Side-chain replacements in a minibinder against StrG

The binder covered a surface of the streptomycin biosynthesis enzyme StrG formed by the N-terminal strand, a neighbouring helix and nearby loops. All structures and binding effects described here were predicted by computation, and none was measured.

Target sequence: MLNKLIVPYDKQRFDFAAVMSAATGVPDLAQWHHHHAPAEAEEPPGFGDQASAMHQKLYGIEEISSLYREFVLTVITELVGEDVRYQHVPNWRIQLPGRHGVGSYHRDRSGGHNPCEITFWVPLTDVTSENCLWVESSEGAEDFRPYPMRYGQMLAFDSANLMHGNVRNASDRTRVSFDFRVIPASVFHDGLVTPHHTGVDGPIQWHASRSAQRTGGART

Starting binder sequence: MILRLRLYIDDEVVLILEMDVNSEDELKKLFKLFGRMLKYLFKQFSDDDKKKKKIKIEIEIED

Predicted complex (target, then binder):
């Protein structure tokens, strides 16, 4: 049904970049490559890019985790139009200049994800064709296209069925982003699989949202 | 086929929706989703002082 949607959100209310900058001490996320010890960016052999110390530190920052959950409960539920089951811990990503991140194009159902999942990819830095996400036009086309966007925009897409991936970051700027999955409450059921989380140990924890839609009241 | 819908406000693209549309029913789903996206935009940005905005919608067919 949904193929791809690029849509804005209120970044003044949900200023992930400012909150992350304050919590990490990195004054401009796009310049992160000037603000880390070399060892923090080392990727352990045989593990994904998120295993580096600089990625793992993000998972310990309650301020960005709390903002993420508020974002899901208000912005994402409004966009989807119903309550969701959401990935409790998102995937935080840092792609330094010259780094590839996850190198292979893939579709998420090949990694055990449910076809009913909607993936959101949220850059915290402006992205261009040199470092944005690339997605095929339709399932099986393998005609990968760039999806550039500005901070304050996000991509919602059918990552279970559409192949997608990163290019090597050919820019002179760091790309910072997060991504997560939701399942609309209307299609969630106990028979769905619990995929492994790629950034922390263990399975994805599907949390129920509460409706953020209120028309003059605190209850509905 | 892929239909790409772009919404412009004051000559800036603010929303891009792409869907694989191969039937009248799928076309109806596209426009229902777009209507819901417009509702989302008005709710998210209702406090903005942009009452006199030029809105343009562009639909492109890609095979």
């Amino acid at each position: 049904m949904l193929n791809k949607l690029i849509v804005p959100y209120d970044k003044q209310r949900f200023d992930f970049a400012a909150v992350m900058s304050a919590a990490t001490g990195v004054p401009d996320l796009a310049q992160w490559h000037h603000h880390h010890a070399p060892a923090e960016a080392e990727e352990p052999p045989g593990f994904g890019d998120q295993a580096s110390a600089m990625h793992q530190k993000l998972y310990g920052i309650e301020e960005i985790s709390s903002l993420y959950r508020e974002f899901v409960l208000t912005v994402i539920t409004e966009l989807v139009g119903e309550d969701v089951r959401y990935q409790h811990v998102p995937n935080w990503r840092i792609q330094l200049p010259g780094r590839h991140g996850v190198g292979s194009y893939h579709r998420d159902r090949s990694g055990g994800h449910n076809p009913c999942e909607i993936t959101f990819w949220v850059p915290l830095t402006d992205v261009t064709s040199e470092n944005c996400l690339w997605v095929e036009s339709s399932e099986g086309a393998e005609d990968f296209r760039p999806y550039p966007m500005r901070y304050g925009q996000m991509l919602a897409f059918d990552s279970a069925n559409l192949m997608h991936g990163n290019v090597r970051n050919a820019s002179d700027r760091t790309r910072v982003s997060f991504d997560f999955r939701v399942i609309p409450a209307s299609v969630f059921h106990d028979g769905l699989v619990t995929p492994h989380h790629t950034g922390v140990d263990g399975p994805i924890q599907w949390h129920a949202s509460r409706s953020a839609q209120r028309t003059g009241g605190a209850r509905t | 086929m892929i239909l790409r819908l772009r919404l412009y406000i004051d000559d800036e693209v603010v929303l891009i929706l792409e869907m694989d549309v191969n039937s009248e029913d799928e076309l109806k789903k596209l426009f229902k989703l777009f209507g819901r996206m417009l509702k989302y935009l008005f709710k998210q940005f209702s406090d903005d002082d942009k009452k006199k905005k030029k809105i343009k919608i562009e639909i492109e067919i890609e095979d």

The second strand of this 63-residue binder paired with the target's N-terminal strand, while its helix lay across that strand and the target's helix. Each mutant was made from the best design so far, the incumbent, and compared with it.

The first mutant was I16T+E62Q. Binder Ile16 had side-chain contact and backbone hydrogen bonding with target Ile6, and Glu62 formed a salt bridge with target Arg145. Predicted affinity stayed about as it was, so the starting design remained the incumbent. Thr16 kept only the backbone pairing and Gln62 just grazed Arg145, suggesting that the lost contacts mattered little.

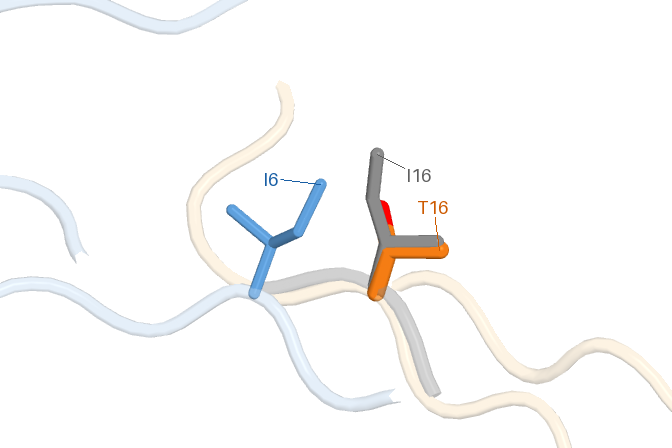
I16T beside target Ile6, with the old side chain gray, the new one orange and target residues blue. Here and below, any dashes link polar atoms that lie close in one sampled model; only those that persist from model to model count as bonds in the text.

In I16S+L17F+Y40L, binder Ile16 had rested on target Ile6 and Leu17 on target Leu5. Tyr40 had touched target Val7, Val75, Glu78 and Leu79 and hydrogen-bonded to the Pro8 backbone. According to the prediction, this mutant held the target far less well. Ser16 kept only backbone pairing and Phe17 still met Leu5, while Leu40 lost Val7 and the hydrogen bond. Leucine lacks tyrosine's reach and hydroxyl, a plausible cause, though not an isolated one.

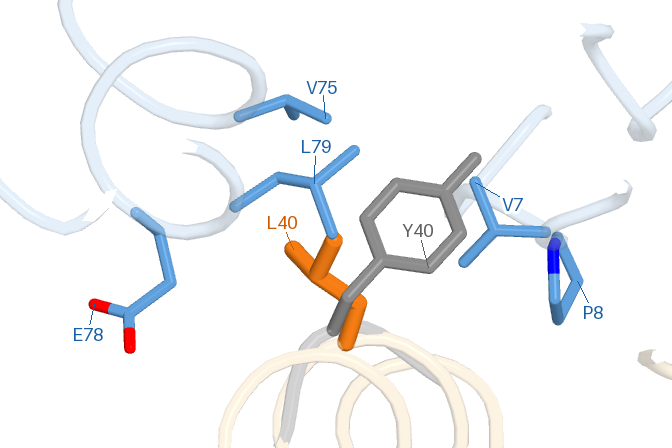
Y40L with target Val7, Pro8, Val75, Glu78 and Leu79, the old binder overlaid on the new pose.

L15R+E18I replaced binder Leu15, which lay against target Leu5 and Val7, and Glu18, which paired with the target backbone, formed a salt bridge with Lys4 and hydrogen-bonded to Tyr147. Applied to the incumbent, the pair strongly disfavored predicted binding. The pose changed, putting Arg15 by target Ser104 and His106, and Ile18 by Tyr105 and Phe144. Charge at a nonpolar spot and hydrocarbon at a polar one probably suited the original site poorly.

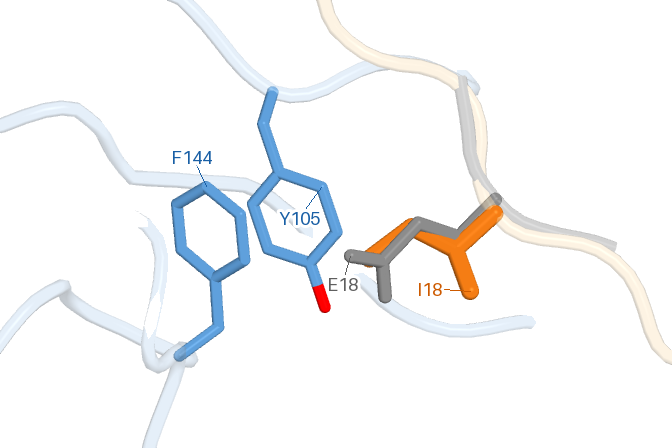
E18I with target Tyr105 and Phe144, the old binder overlaid on the new pose.

I16W+M19I changed binder Ile16, on target Ile6, and Met19, on target Met1. Modelled affinity fell sharply. Yet Trp16 added contact with target Tyr147, Ile19 added target Leu2, and the old contacts survived. The contacts did not explain the result, a warning against assuming that more contact is better.

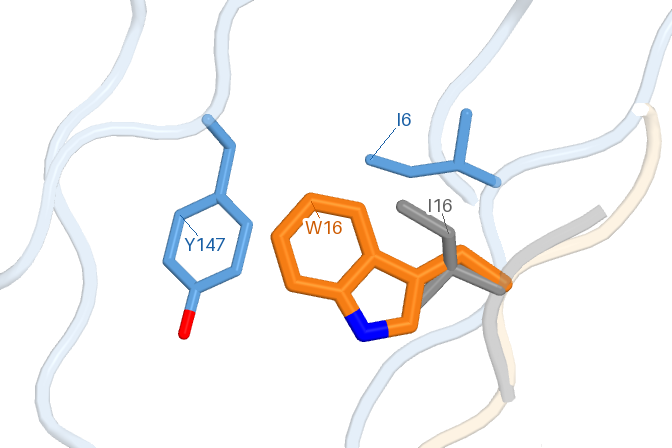
I16W with target Ile6 and Tyr147.

In M19Q+Q44L, binder Met19 had touched target Met1, and Gln44 had only brushed target Asp10, Val75 and Glu78. The prediction made this mutant better at holding the target, and it became the incumbent. Gln19 hydrogen-bonded to the backbone of target Met1 and Asn3 and touched Leu2. Leu44 settled against target Pro8, Tyr9 and Asp10, taking over the last two from binder Phe45. An amide suits exposed backbone and leucine suits ring surfaces, so either replacement could have helped.

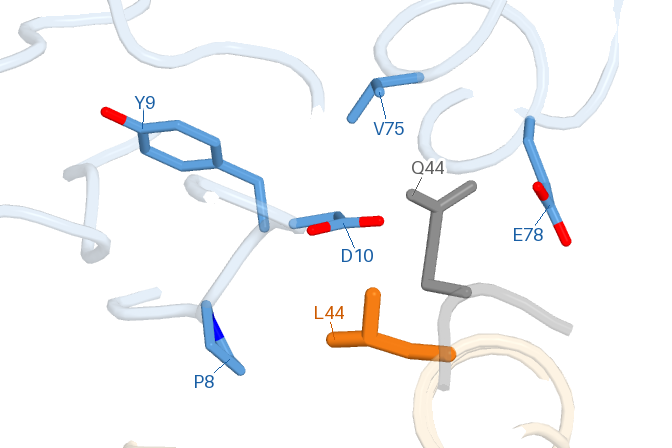
Q44L with target Pro8, Tyr9, Asp10, Val75 and Glu78.

I16M+M37Y altered binder Ile16, on target Ile6, and Met37, on target Leu5 and Leu79. On the new incumbent, the pair was computed to be roughly binding-neutral. Met16 also reached target Tyr147, and Tyr37 kept methionine's partners, so both positions apparently had room for other shapes.

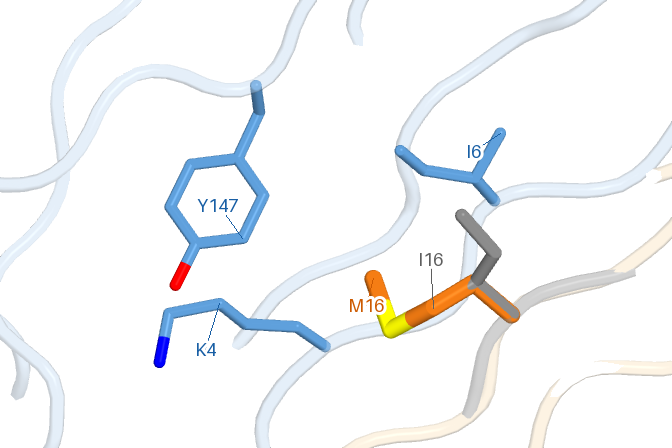
I16M with target Lys4, Ile6 and Tyr147.

In I2L+R36Q+E62Q, binder Ile2 had touched target Ser137, Arg36 had hydrogen-bonded to the target Leu79 backbone, and Glu62 had paired with target Arg145. Expected affinity was essentially unchanged. Leu2 kept its contact, Gln36 had no lasting partner, and Gln62 hydrogen-bonded to Arg145. Binder Asp20 gained hydrogen bonds to target Asn3 and Ser138, perhaps offsetting the losses.

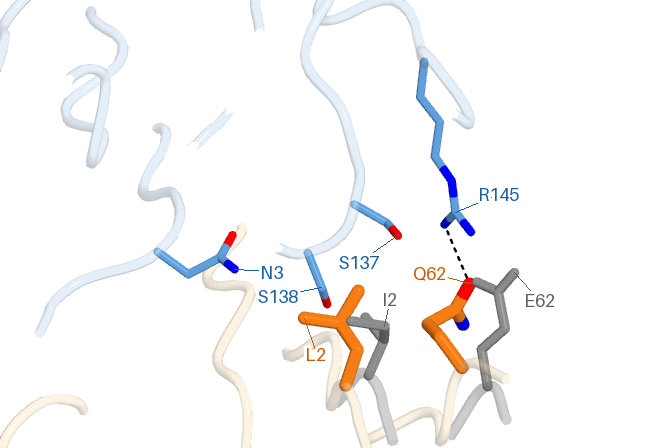
I2L and E62Q with target Asn3, Ser137, Ser138 and Arg145.

L15N+D63N replaced binder Leu15, against target Leu5 and Val7, and Asp63, which had no regular target contact. According to the prediction, the mutant was much worse at holding the target. It could not be placed reliably, so no new contacts could be read. A polar amide facing nonpolar side chains was the likelier cause.

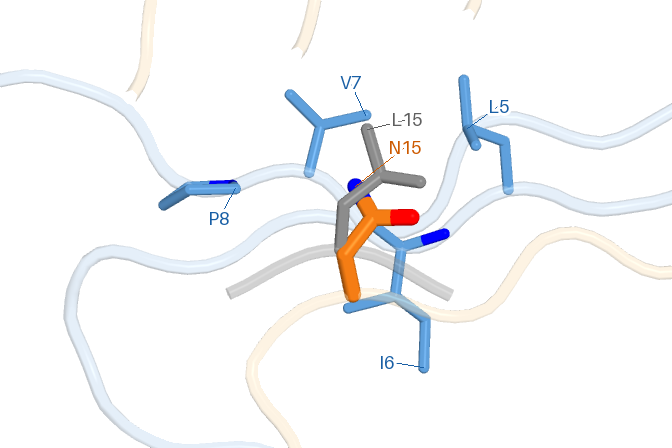
L15N with target Leu5, Ile6, Val7 and Pro8.

L3I+E26D+F45Y changed binder Leu3, Glu26 and Phe45, none of which steadily touched the target in the incumbent. Together they favored predicted binding, and this mutant became the incumbent, retaining M19Q+Q44L. Ile3 and Asp26 made no lasting contact, Tyr45 skimmed target Pro8, and binder Asp20 gained a hydrogen bond to target Asn3. These modest changes gave no clear explanation, and the effect may have been indirect.

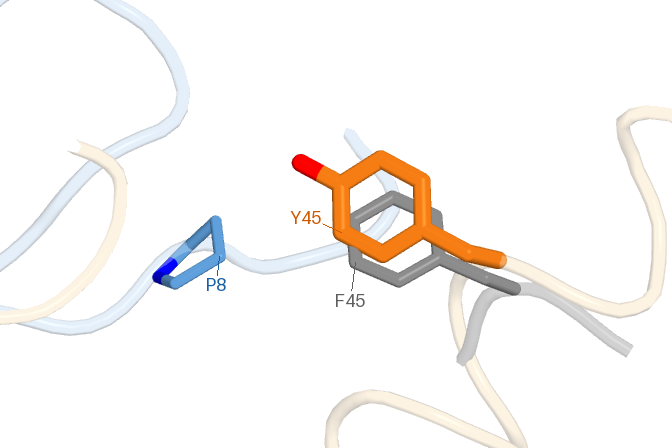
F45Y beside target Pro8.

In I2L+L15G+L41E, binder Ile2 had grazed target Asn3, Ser137 and Ser138, Leu15 had covered target Leu5 and Val7, and Leu41 had met target Pro8. The replacements weakened predicted affinity. Leu2 remained peripheral, Gly15 only brushed target Ile6, and Glu41 lay against Val7 and Pro8. Stripping away nonpolar cover and putting a carboxylate on that patch could each have been costly.

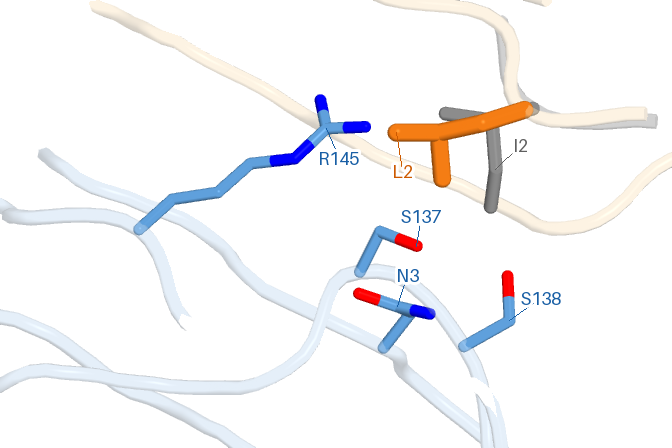
I2L with target Asn3, Ser137, Ser138 and Arg145.

L15N+L33F again replaced binder Leu15, on target Leu5 and Val7, along with Leu33, which lightly touched target Leu2. The modelled hold on the target was worse. Asn15 hydrogen-bonded to the target Ile6 backbone, and Phe33 reached target Leu2 and Leu5. These gains apparently did not make up for leucine's lost nonpolar contacts.

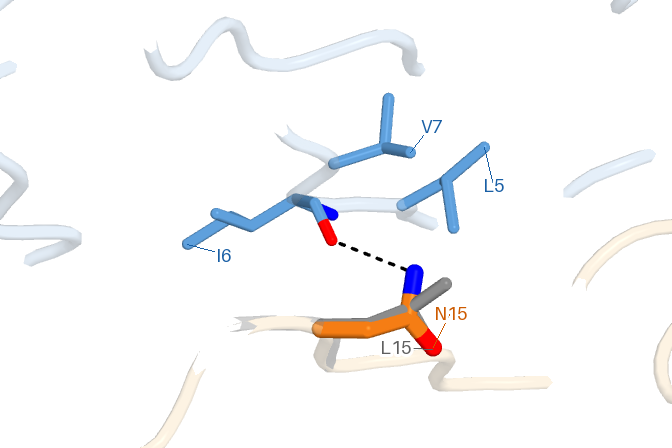
L15N with target Leu5, Ile6 and Val7.

L15F+Q19M changed binder Leu15, on target Leu5 and Val7, and Gln19, hydrogen-bonded to the backbone of target Met1 and Asn3. Applied to the incumbent, the pair disfavored predicted binding. Phe15 kept leucine's partners, but Met19 touched only Met1, and binder Asp20 lost its bond to Asn3. This pointed to the polar network around Gln19, although the ring at 15 could have contributed.

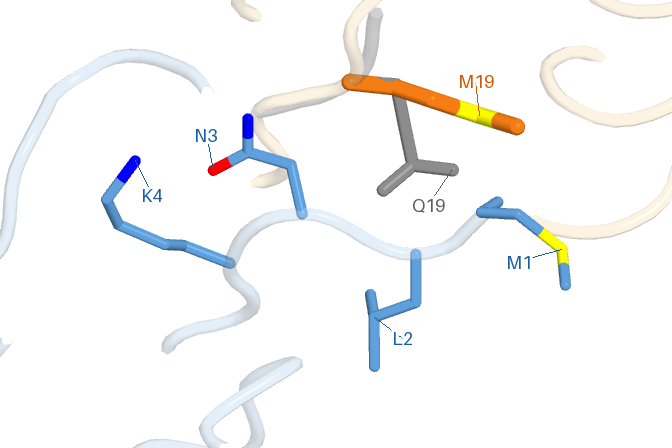
Q19M with target Met1, Leu2, Asn3 and Lys4.

L15I+I16L swapped isomers at binder Leu15, on target Leu5 and Val7, and Ile16, on target Ile6. Computed affinity stayed about level. Ile15 kept Val7 but lost Leu5, while Leu16 kept Ile6 and added target Tyr147. Preserving size and nonpolar character seemed sufficient here.

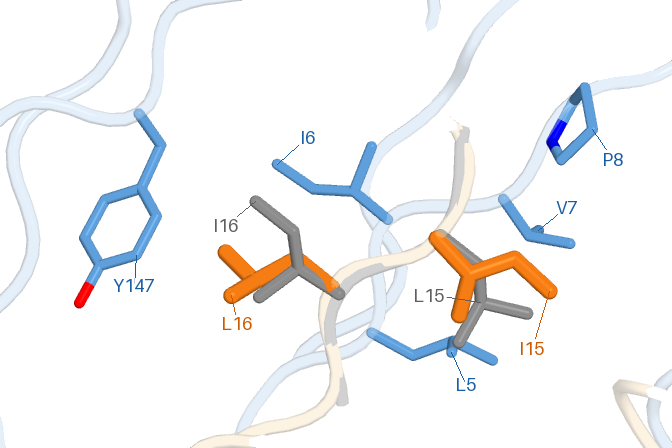
L15I and I16L with target Leu5, Ile6, Val7, Pro8 and Tyr147.

In I2V+I16T+E18A, binder Ile2 had skirted the target's loops, Ile16 had rested on target Ile6, and Glu18 had engaged target Lys4 and Tyr147. The prediction made this mutant worse at holding the target. Val2 stayed marginal and Thr16 kept only backbone pairing. Ala18 still paired with the strand but lost the salt bridge and the Tyr147 bond, while binder Gln19 lost its hydrogen bonds to the target backbone. Since I16T had been tolerated earlier, the missing carboxylate was the main suspect.

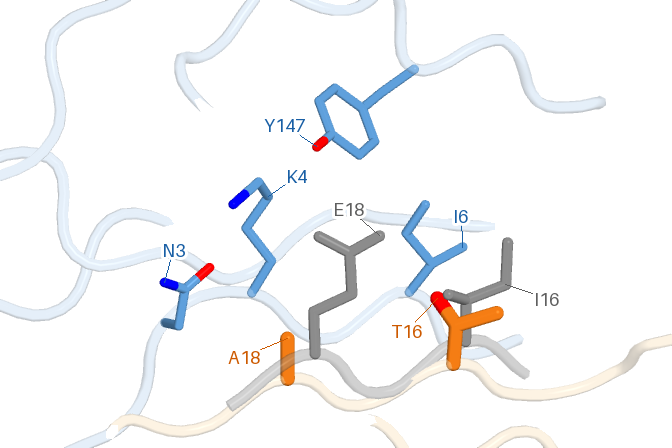
E18A and I16T with target Asn3, Lys4, Ile6 and Tyr147.

E12L+L33I+R36Q replaced binder Glu12, salt-bridged to target Arg150, Leu33, grazing target Leu2, and Arg36, hydrogen-bonded to the backbone of target Leu79 and Val80. The set was predicted to be about neutral for binding. Leu12 leaned against Arg150, while Ile33 and Gln36 had no steady partners. The lost polar links may have been worth little because water competes for such groups.

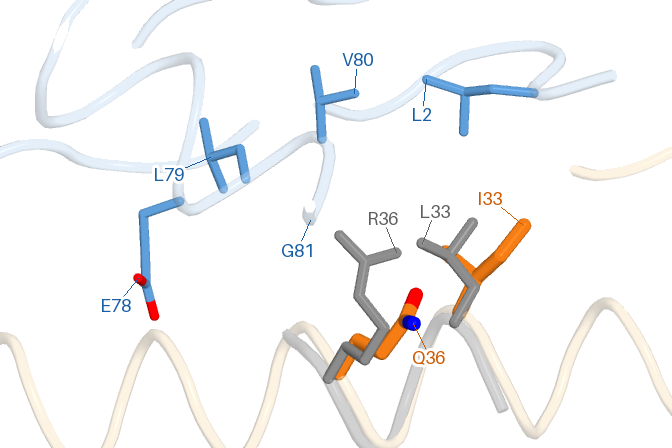
R36Q and L33I with target Leu2, Glu78, Leu79, Val80 and Gly81.

In Q19I+Y40I+Y45L, binder Gln19 had hydrogen-bonded to the target's N-terminal backbone, Tyr40 had spanned the target's strand and helix, and Tyr45 had skimmed target Pro8. Predicted affinity dropped steeply. Ile19 touched target Met1 and Leu2 without hydrogen bonds, Ile40 kept only target Glu78 and Leu79, and Leu45 lost contact. Removing hydrogen-bonding side chains at both 19 and 40 probably compounded the damage.

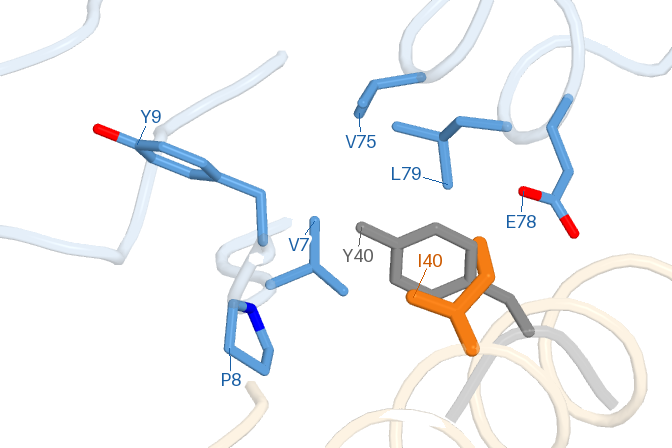
Y40I with target Val7, Pro8, Tyr9, Val75, Glu78 and Leu79.

L15Y+M37S changed binder Leu15, on target Leu5 and Val7, and Met37, on target Leu5 and Leu79. According to the prediction, the mutant held the target about as well as the incumbent. Tyr15 preserved leucine's contacts, while Ser37 no longer reached the target. A ring evidently could serve at 15, and Met37 appeared dispensable, at least alongside it.

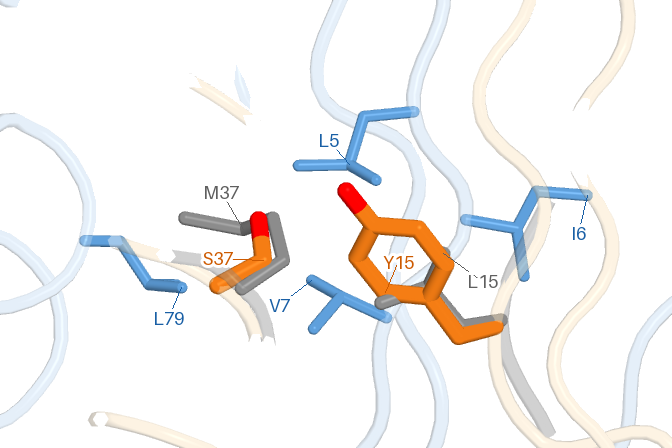
L15Y and M37S with target Leu5, Ile6, Val7 and Leu79.

V14I+E18P+L33R replaced binder Val14, lightly touching the target around Pro8 and Gln153, Glu18, bound to target Lys4 and Tyr147, and Leu33, grazing target Leu2. Applied to the incumbent, they heavily disfavored predicted binding. No trustworthy pose emerged. Proline lacks both the carboxylate and the backbone NH used in strand pairing, making it a likely cause, though Arg33 may also have disturbed the fold.

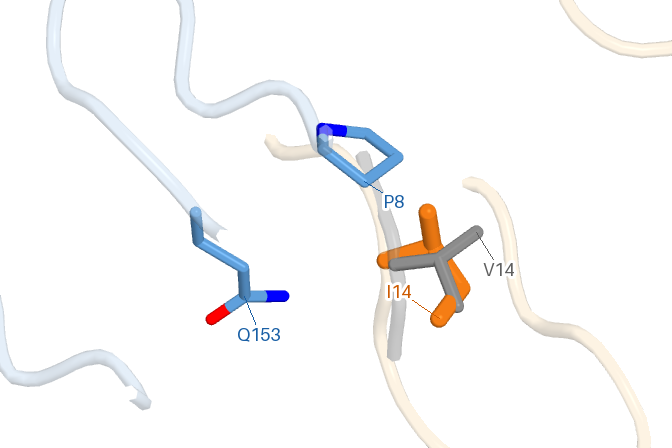
V14I with target Pro8 and Gln153, the mutant overlaid on the incumbent's pose.

The best design overall carried L3I+E26D+F45Y on top of M19Q+Q44L. It was predicted to bind far better than the starting design, with a confidently modelled interface.

Final binder sequence: MIIRLRLYIDDEVVLILEQDVNSEDDLKKLFKLFGRMLKYLFKLYSDDDKKKKKIKIEIEIED

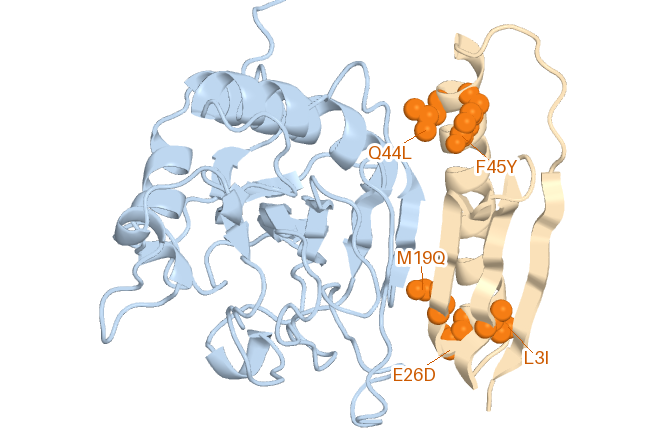
The final complex, with the target pale blue, the binder pale orange and side chains differing from the start shown as orange spheres.

The predictions favored a binder strand paired with the target backbone at Lys4 and Ile6, with side chains matched to each neighbour. Binder position 15 suited a sizeable nonpolar or aromatic residue over target Leu5 and Val7. Position 18 suited glutamate, facing target Lys4 and Tyr147, and 19 suited glutamine, bonding to the target's N-terminal backbone. On the binder helix, the favored arrangement was Tyr40 bridging the target's strand and helix, with Leu41 and Leu44 around target Pro8. Because replacements came in groups, these individual preferences remain inferences.

Binder positions 12, 36, 37 and 62 tolerated the changes tried, and 16 accepted threonine, methionine or leucine. The predictions argued against arginine, asparagine or glycine at 15, losing the carboxylate at 18, proline in the paired strand, and aliphatic residues at 19 or 40. Serine or tryptophan at 16 and glutamate at 41 also call for caution, having appeared only in mutants predicted to bind less well.